Engineer: The target is the basic form of pathogenesis-related protein 1-like, from rosids.

Target sequence: MGYSSKTFLFLCLVGLTLAHVSLAESSDVQDFLDAHNAARAEVGVGPISWNKTLEAYAQNYANQRRDCVLEHSNGPYSENICSGWSGFTALEAVKMFVDEKQFYDYKSNKCVKDECRHYTQVIWKDTTSLGCAKVRCHSGGIFVTCNYSPPGNNDGERPY

Starting nanobody sequence: QVQLVESGGGPVEAGGSLRLSCAASGRTLSSYALAWFRQAPGKEREFLSVLRWSSGSTSIADSVKGRFTMSRDPAKITVYLQMNGLKPEDTAVYYCAAIRVMALQGGRLRGGEYDWGQGTQVTVSS

Predicted structure:
Amino acid sequence: MGYSSKTFLFLCLVGLTLAHVSLAESSDVQDFLDAHNAARAEVGVGPISWNKTLEAYAQNYANQRRDCVLEHSNGPYSENICSGWSGFTALEAVKMFVDEKQFYDYKSNKCVKDECRHYTQVIWKDTTSLGCAKVRCHSGGIFVTCNYSPPGNNDGERPY
Amino acid sequence: QVQLVESGGGPVEAGGSLRLSCAASGRTLSSYALAWFRQAPGKEREFLSVLRWSSGSTSIADSVKGRFTMSRDPAKITVYLQMNGLKPEDTAVYYCAAIRVMALQGGRLRGGEYDWGQGTQVTVSS
């Protein structure tokens, strides 16, 4: 009774832990997702999901940007782009976007004192899909693009 | 444009220390990094260090790691380069630079262009 119940629970936990460790724990995908979803949870909006179509779009565009030039792709998705130096991580990239929350005034729905629209896209309630990529540039820097669907930051609309 | 004014250069003896300052103005820096470069006579401009303004996070070139450190004072909107154990080969004009590290939303501004200060001379005597 007790021995069999503990053995069953242990096997289920081990199975779940192994699958979790093998797939998600240290990947850039999970880091991008977790950082987005932490910011979204802070303001009470639902989580965003990874989307392979957006990921492929982001990767294809990032491959064109090995010059590290911060230029938008001008495609059908909303897009947050940043760069950093050797060792720049997915977590650092999303933190740069989310740190703009200090400039977002919820009551007026406006950016005050500086840019805030990278942050408002991260927490955009009606955006459901995320795909990001990062590449090493020829200079040794890192280019990061994140793409969002449906697009956020629509004029006259509120992120939440 | 970010305006940058370097100061703190001058003559120094080998083994000595200097602290360079770079005061920034003209824009809010939240989407910028500030960097130090140097250019010795007859050589190309060399990257030394960079600081992301929003976080204060820094990176430093291997060639000066352990001797140079970068920091900021948010209240004065100023970054510093602390240079220790100076050698004659550190003689150069030292430049502060600013670069946007995020693409603007709703615009077509390109990153990748530095706004440069005028430079400050450091001369290390043997």

Analyst: All structures and binding effects discussed here are predicted by a model, not measured in experiments.

Engineer: What does R52->L/R100->D do in the nanobody?

Analyst: This mutant scores far above the starting design and becomes the baseline. In CDR2, R52 lies against target W85, F88 and M96. Leucine keeps F88 and M96, and may suit that hydrophobic patch better than a charged residue. Position 100 in CDR3 only grazes target L70 either way. Binder S54 and S55 gain hydrogen bonds to target D99 and E92, while S30 loses one to target D114.

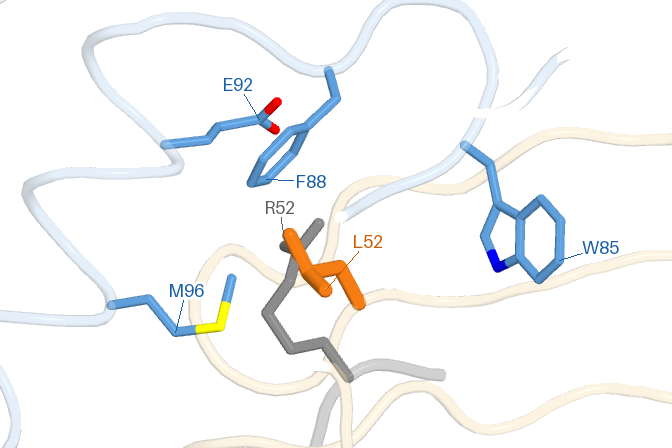
R52->L beside target W85, F88, E92 and M96, with the old side chain gray, the new one orange and target residues blue. Dashes in these pictures mark polar contacts in a single prediction; the description keeps to bonds found in a majority of the models.

Engineer: On that baseline, what about S55->E/G106->L?

Analyst: The modelled interaction gets much weaker, with no reliable placement of the binder. S55 in CDR2 hydrogen-bonds to target E92, which glutamate would probably repel. G106 in CDR3 hardly meets target H72, but losing glycine's flexibility could also matter.

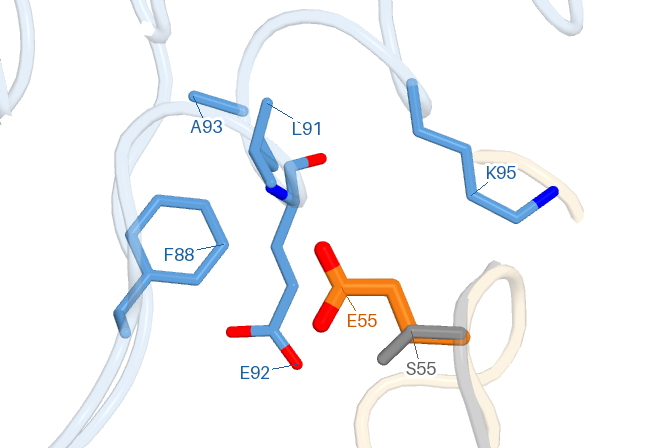
S55->E overlaid on the earlier pose, near target F88, E92 and K95.

Engineer: And S31->P/S57->M?

Analyst: It underperforms badly in silico, and its binding geometry is uncertain. Methionine lacks the hydroxyl that S57 can offer in its hydrogen bond to target E92. S31 only brushes target M96, though proline might distort CDR1.

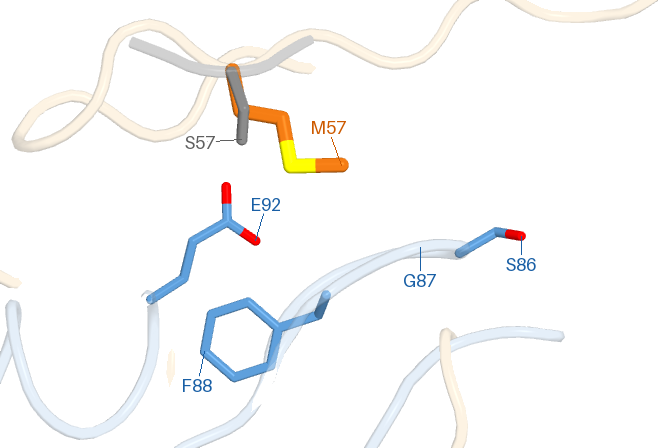
S57->M overlaid on the earlier pose, near target F88 and E92.

Engineer: How does V50->I/A103->D fare?

Analyst: It scores far below the baseline, without a dependable pose. A103 in CDR3 nestles against target L70, H72 and I81, its backbone bonding to I81 and H118. Aspartate would plausibly bury a charge there. Isoleucine could also crowd target W85, where V50 rests.

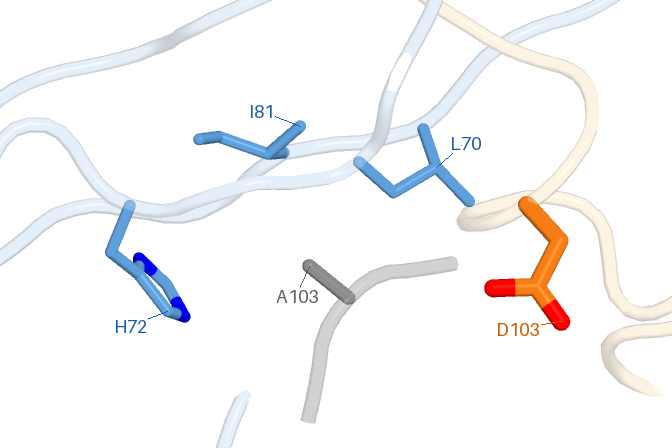
A103->D overlaid on the earlier pose, among target L70, H72 and I81.

Engineer: What happens with M102->S/R110->Y?

Analyst: The modelled interaction weakens sharply, and no convincing complex emerges. M102 in CDR3 reaches among target C82, M96, F97, E100 and H118, a pocket that serine probably cannot fill. R110 only skims target E115, but its share of the loss is unknown.

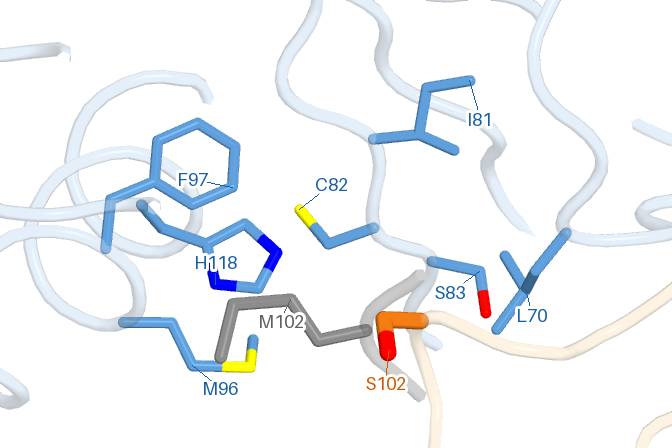
M102->S overlaid on the earlier pose, with target C82, M96, F97 and H118.

Engineer: What about L104->A/Q105->R in the same loop?

Analyst: That scores far below the baseline and cannot be placed reliably. L104 leans on target E115, with a backbone bond to H72, and alanine offers less surface. Q105 hydrogen-bonds to target N80 and the E79 backbone while lying against R117 and H118. Arginine may be too long for those bonds and be repelled by R117.

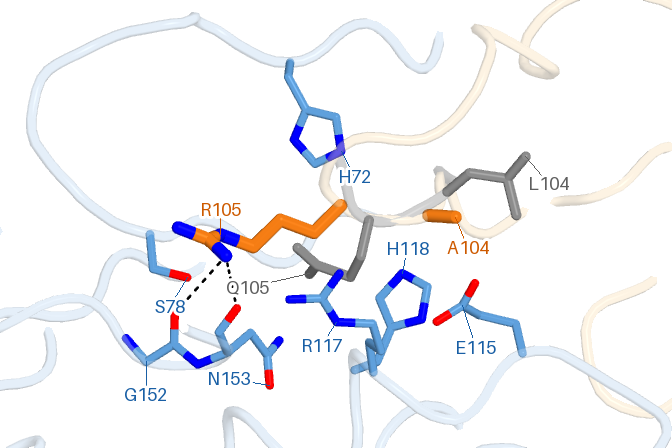
L104->A/Q105->R with target H72, E115, R117 and H118.

Engineer: And T28->V/Y114->R?

Analyst: The mutant greatly underperforms in silico, leaving its pose unresolved. T28 in CDR1 touches target F103 and hydrogen-bonds to D114. Valine has a similar shape but no hydroxyl, which may matter. Binder Y114 has only marginal contact with target W85, though arginine could disturb CDR3.

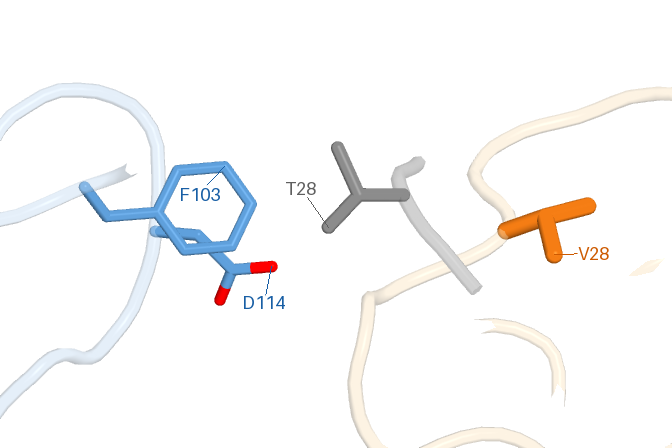
T28->V beside target F103 and D114.

Engineer: What does R27->K/L109->F give?

Analyst: A much weaker modelled interaction, with no trustworthy pose. R27 in CDR1 forms a salt bridge with target D114, and L109 in CDR3 grazes target L70. Lysine keeps the charge and phenylalanine stays hydrophobic, so the contacts don't readily explain so large a loss.

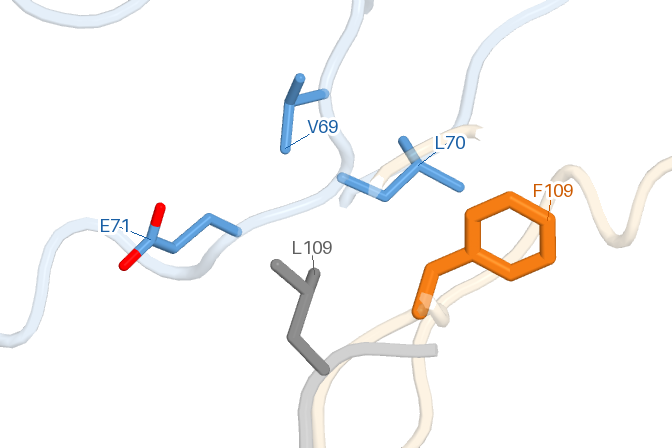
L109->F near target V69, L70 and E71.

Engineer: How about M102->Y/Q105->Y?

Analyst: It scores far below the baseline, and its placement is doubtful. A rigid ring may not fit where flexible M102 meets target M96, F97 and H118. Nor is tyrosine likely to reproduce Q105's bonds to target E79 and N80.

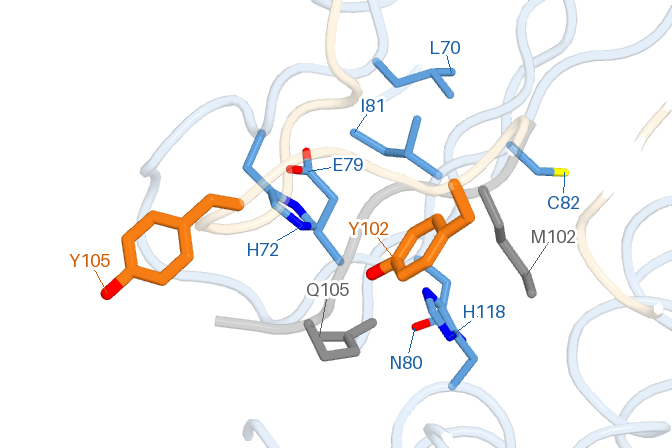
M102->Y/Q105->Y overlaid on the earlier pose, with target E79, N80, C82 and H118.

Engineer: What about L52->M/D100->R?

Analyst: It outperforms the baseline in silico and replaces it. Methionine keeps leucine's contacts with target F88 and M96 and adds G84 and W85, while position 100 still just brushes target L70. With R100 restored, only R52->M separates this design from the start, so that substitution accounts for the gain over the starting design. A long, uncharged side chain seems to suit this patch.

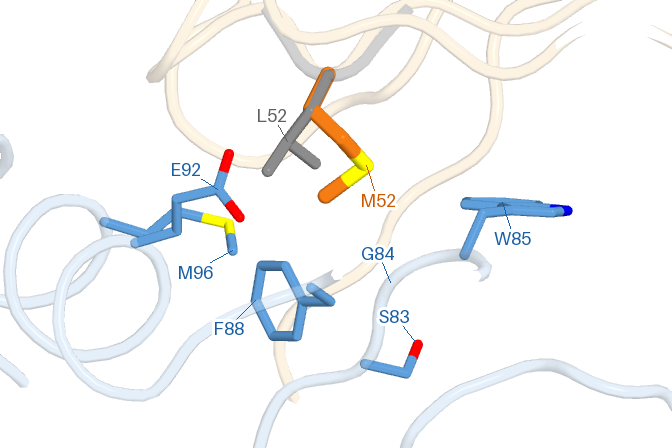
L52->M with target G84, W85, F88 and M96.

Engineer: And V101->A/L104->I?

Analyst: The modelled interaction becomes far weaker. V101 pairs its backbone with target S83 and touches W85 and M96, whereas alanine meets F88 and M96 without that bond. Position 104 trades its bond to target H72 for backbone bonds to I81 and H118, and lies against L70 and I81. Those are A103's partners in the baseline, suggesting that the loop slips out of register.

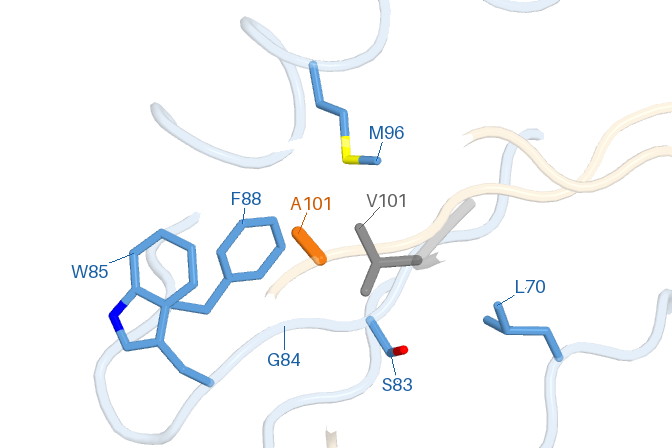
V101->A near target S83, W85, F88 and M96.

Engineer: How does V101->L/M102->A do?

Analyst: It falls far below the baseline in silico. Leucine retains the backbone bond to target S83 and contact with M96, but A102 scarcely reaches the pocket that methionine fills. The binder shifts, and its R100 gains a salt bridge to target D114. The emptied pocket is the likelier cause, though it isn't isolated.

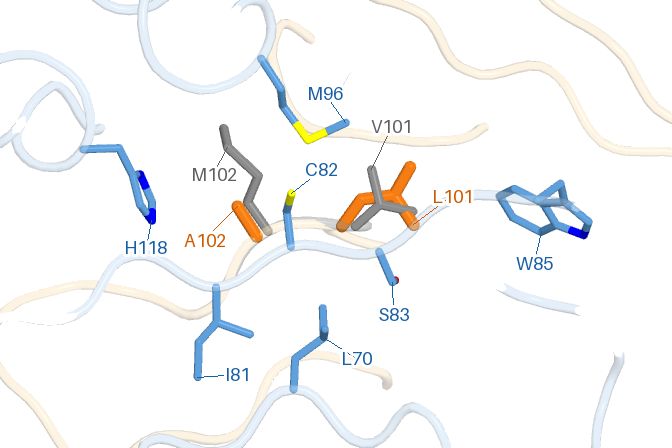
V101->L/M102->A with target C82, S83, M96 and H118.

Engineer: What happens with S30->F/L109->Q?

Analyst: The modelled interaction gets stronger, and both substitutions join the baseline. S30 in CDR1 only skims target M96, Q102 and F103, while phenylalanine rests against D99, E100 and F103. Covering that helix may explain the gain. Q109 grazes target L70, as leucine does, and also H72, so it may contribute too.

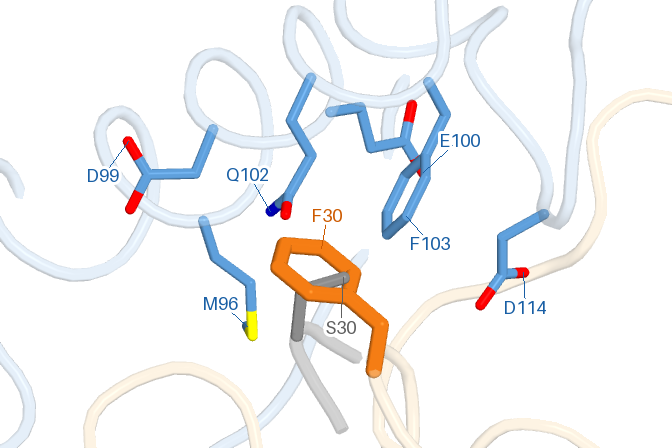
S30->F beside target D99, E100 and F103.

Engineer: And S57->F/V101->D?

Analyst: This mutant scores far below the baseline, with no credible pose. V101 lies against target M96 and bonds to the S83 backbone, where burying aspartate is probably costly. S57 now only brushes target W85, so the phenylalanine's effect is unclear.

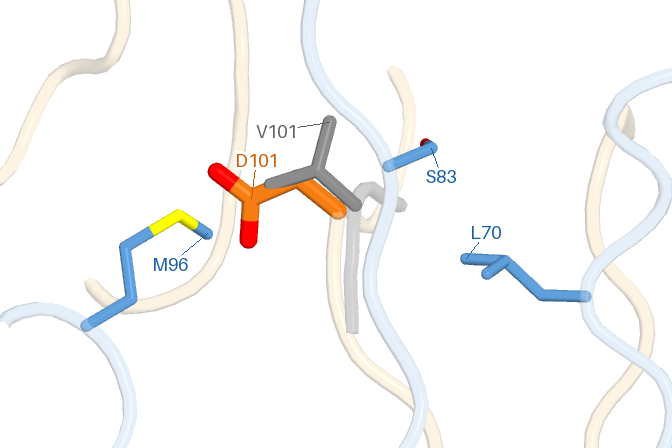
V101->D near target L70, S83 and M96.

Engineer: What about F30->S/M102->G?

Analyst: It underperforms heavily in silico and has no well-defined placement. Serine gives up the ring against target D99, E100 and F103, and glycine leaves no side chain to meet M96, F97, E100 and H118. Either loss could contribute.

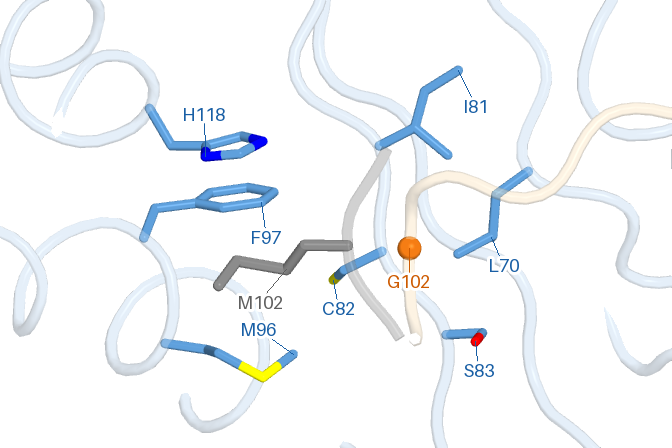
M102->G overlaid on the earlier pose, with target M96, F97 and H118.

Engineer: How does M52->R/Q109->L compare?

Analyst: The modelled interaction is much weaker. Arginine touches target W85, F88 and M96 just as methionine does, and position 109 stays peripheral, near target L70. Contacts alone don't explain the drop, but a penalty for charge against that hydrophobic patch would fit all the residues tried at 52.

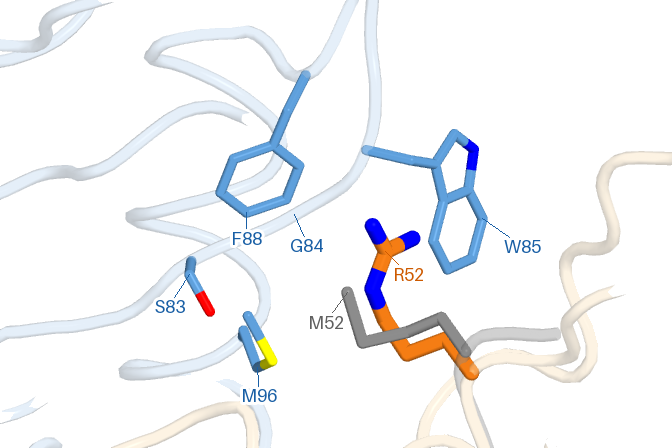
M52->R beside target W85, F88 and M96.

Engineer: Which design is best overall?

Analyst: The one carrying S30->F/R52->M/L109->Q, which scores far above the start and has a confidently predicted interface.

Its sequence: QVQLVESGGGPVEAGGSLRLSCAASGRTLFSYALAWFRQAPGKEREFLSVLMWSSGSTSIADSVKGRFTMSRDPAKITVYLQMNGLKPEDTAVYYCAAIRVMALQGGRQRGGEYDWGQGTQVTVSS

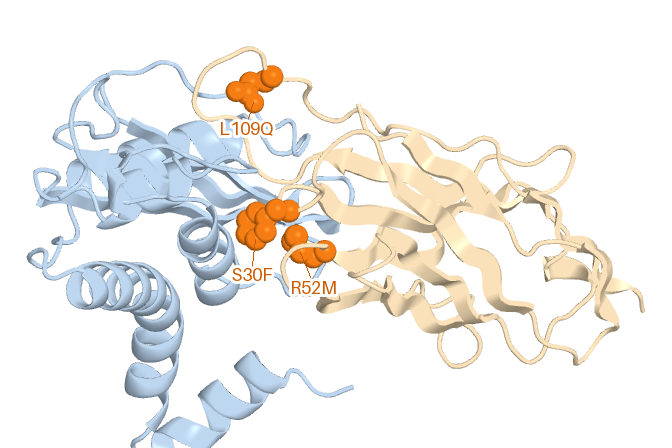
The whole final complex, with the target pale blue, the binder pale orange and side chains that differ from the start as orange spheres.

Engineer: What does this target want from a binder?

Analyst: The predictions favor a CDR3 whose backbone pairs with target I81 and S83. That means hydrophobic V101, flexible M102 in the pocket, small A103, L104 against target E115, and Q105's amide near target E79 and N80. They also favor methionine at 52 against target W85, F88 and M96, probably an aromatic residue at 30 beside target F103, and a hydrogen-bond donor at 28 for target D114.

They disfavor charge at binder positions 52, 101 and 103, shrinking M102 or making it aromatic, and arginine or tyrosine at 105. Most of these preferences are inferences, because the substitutions come in pairs.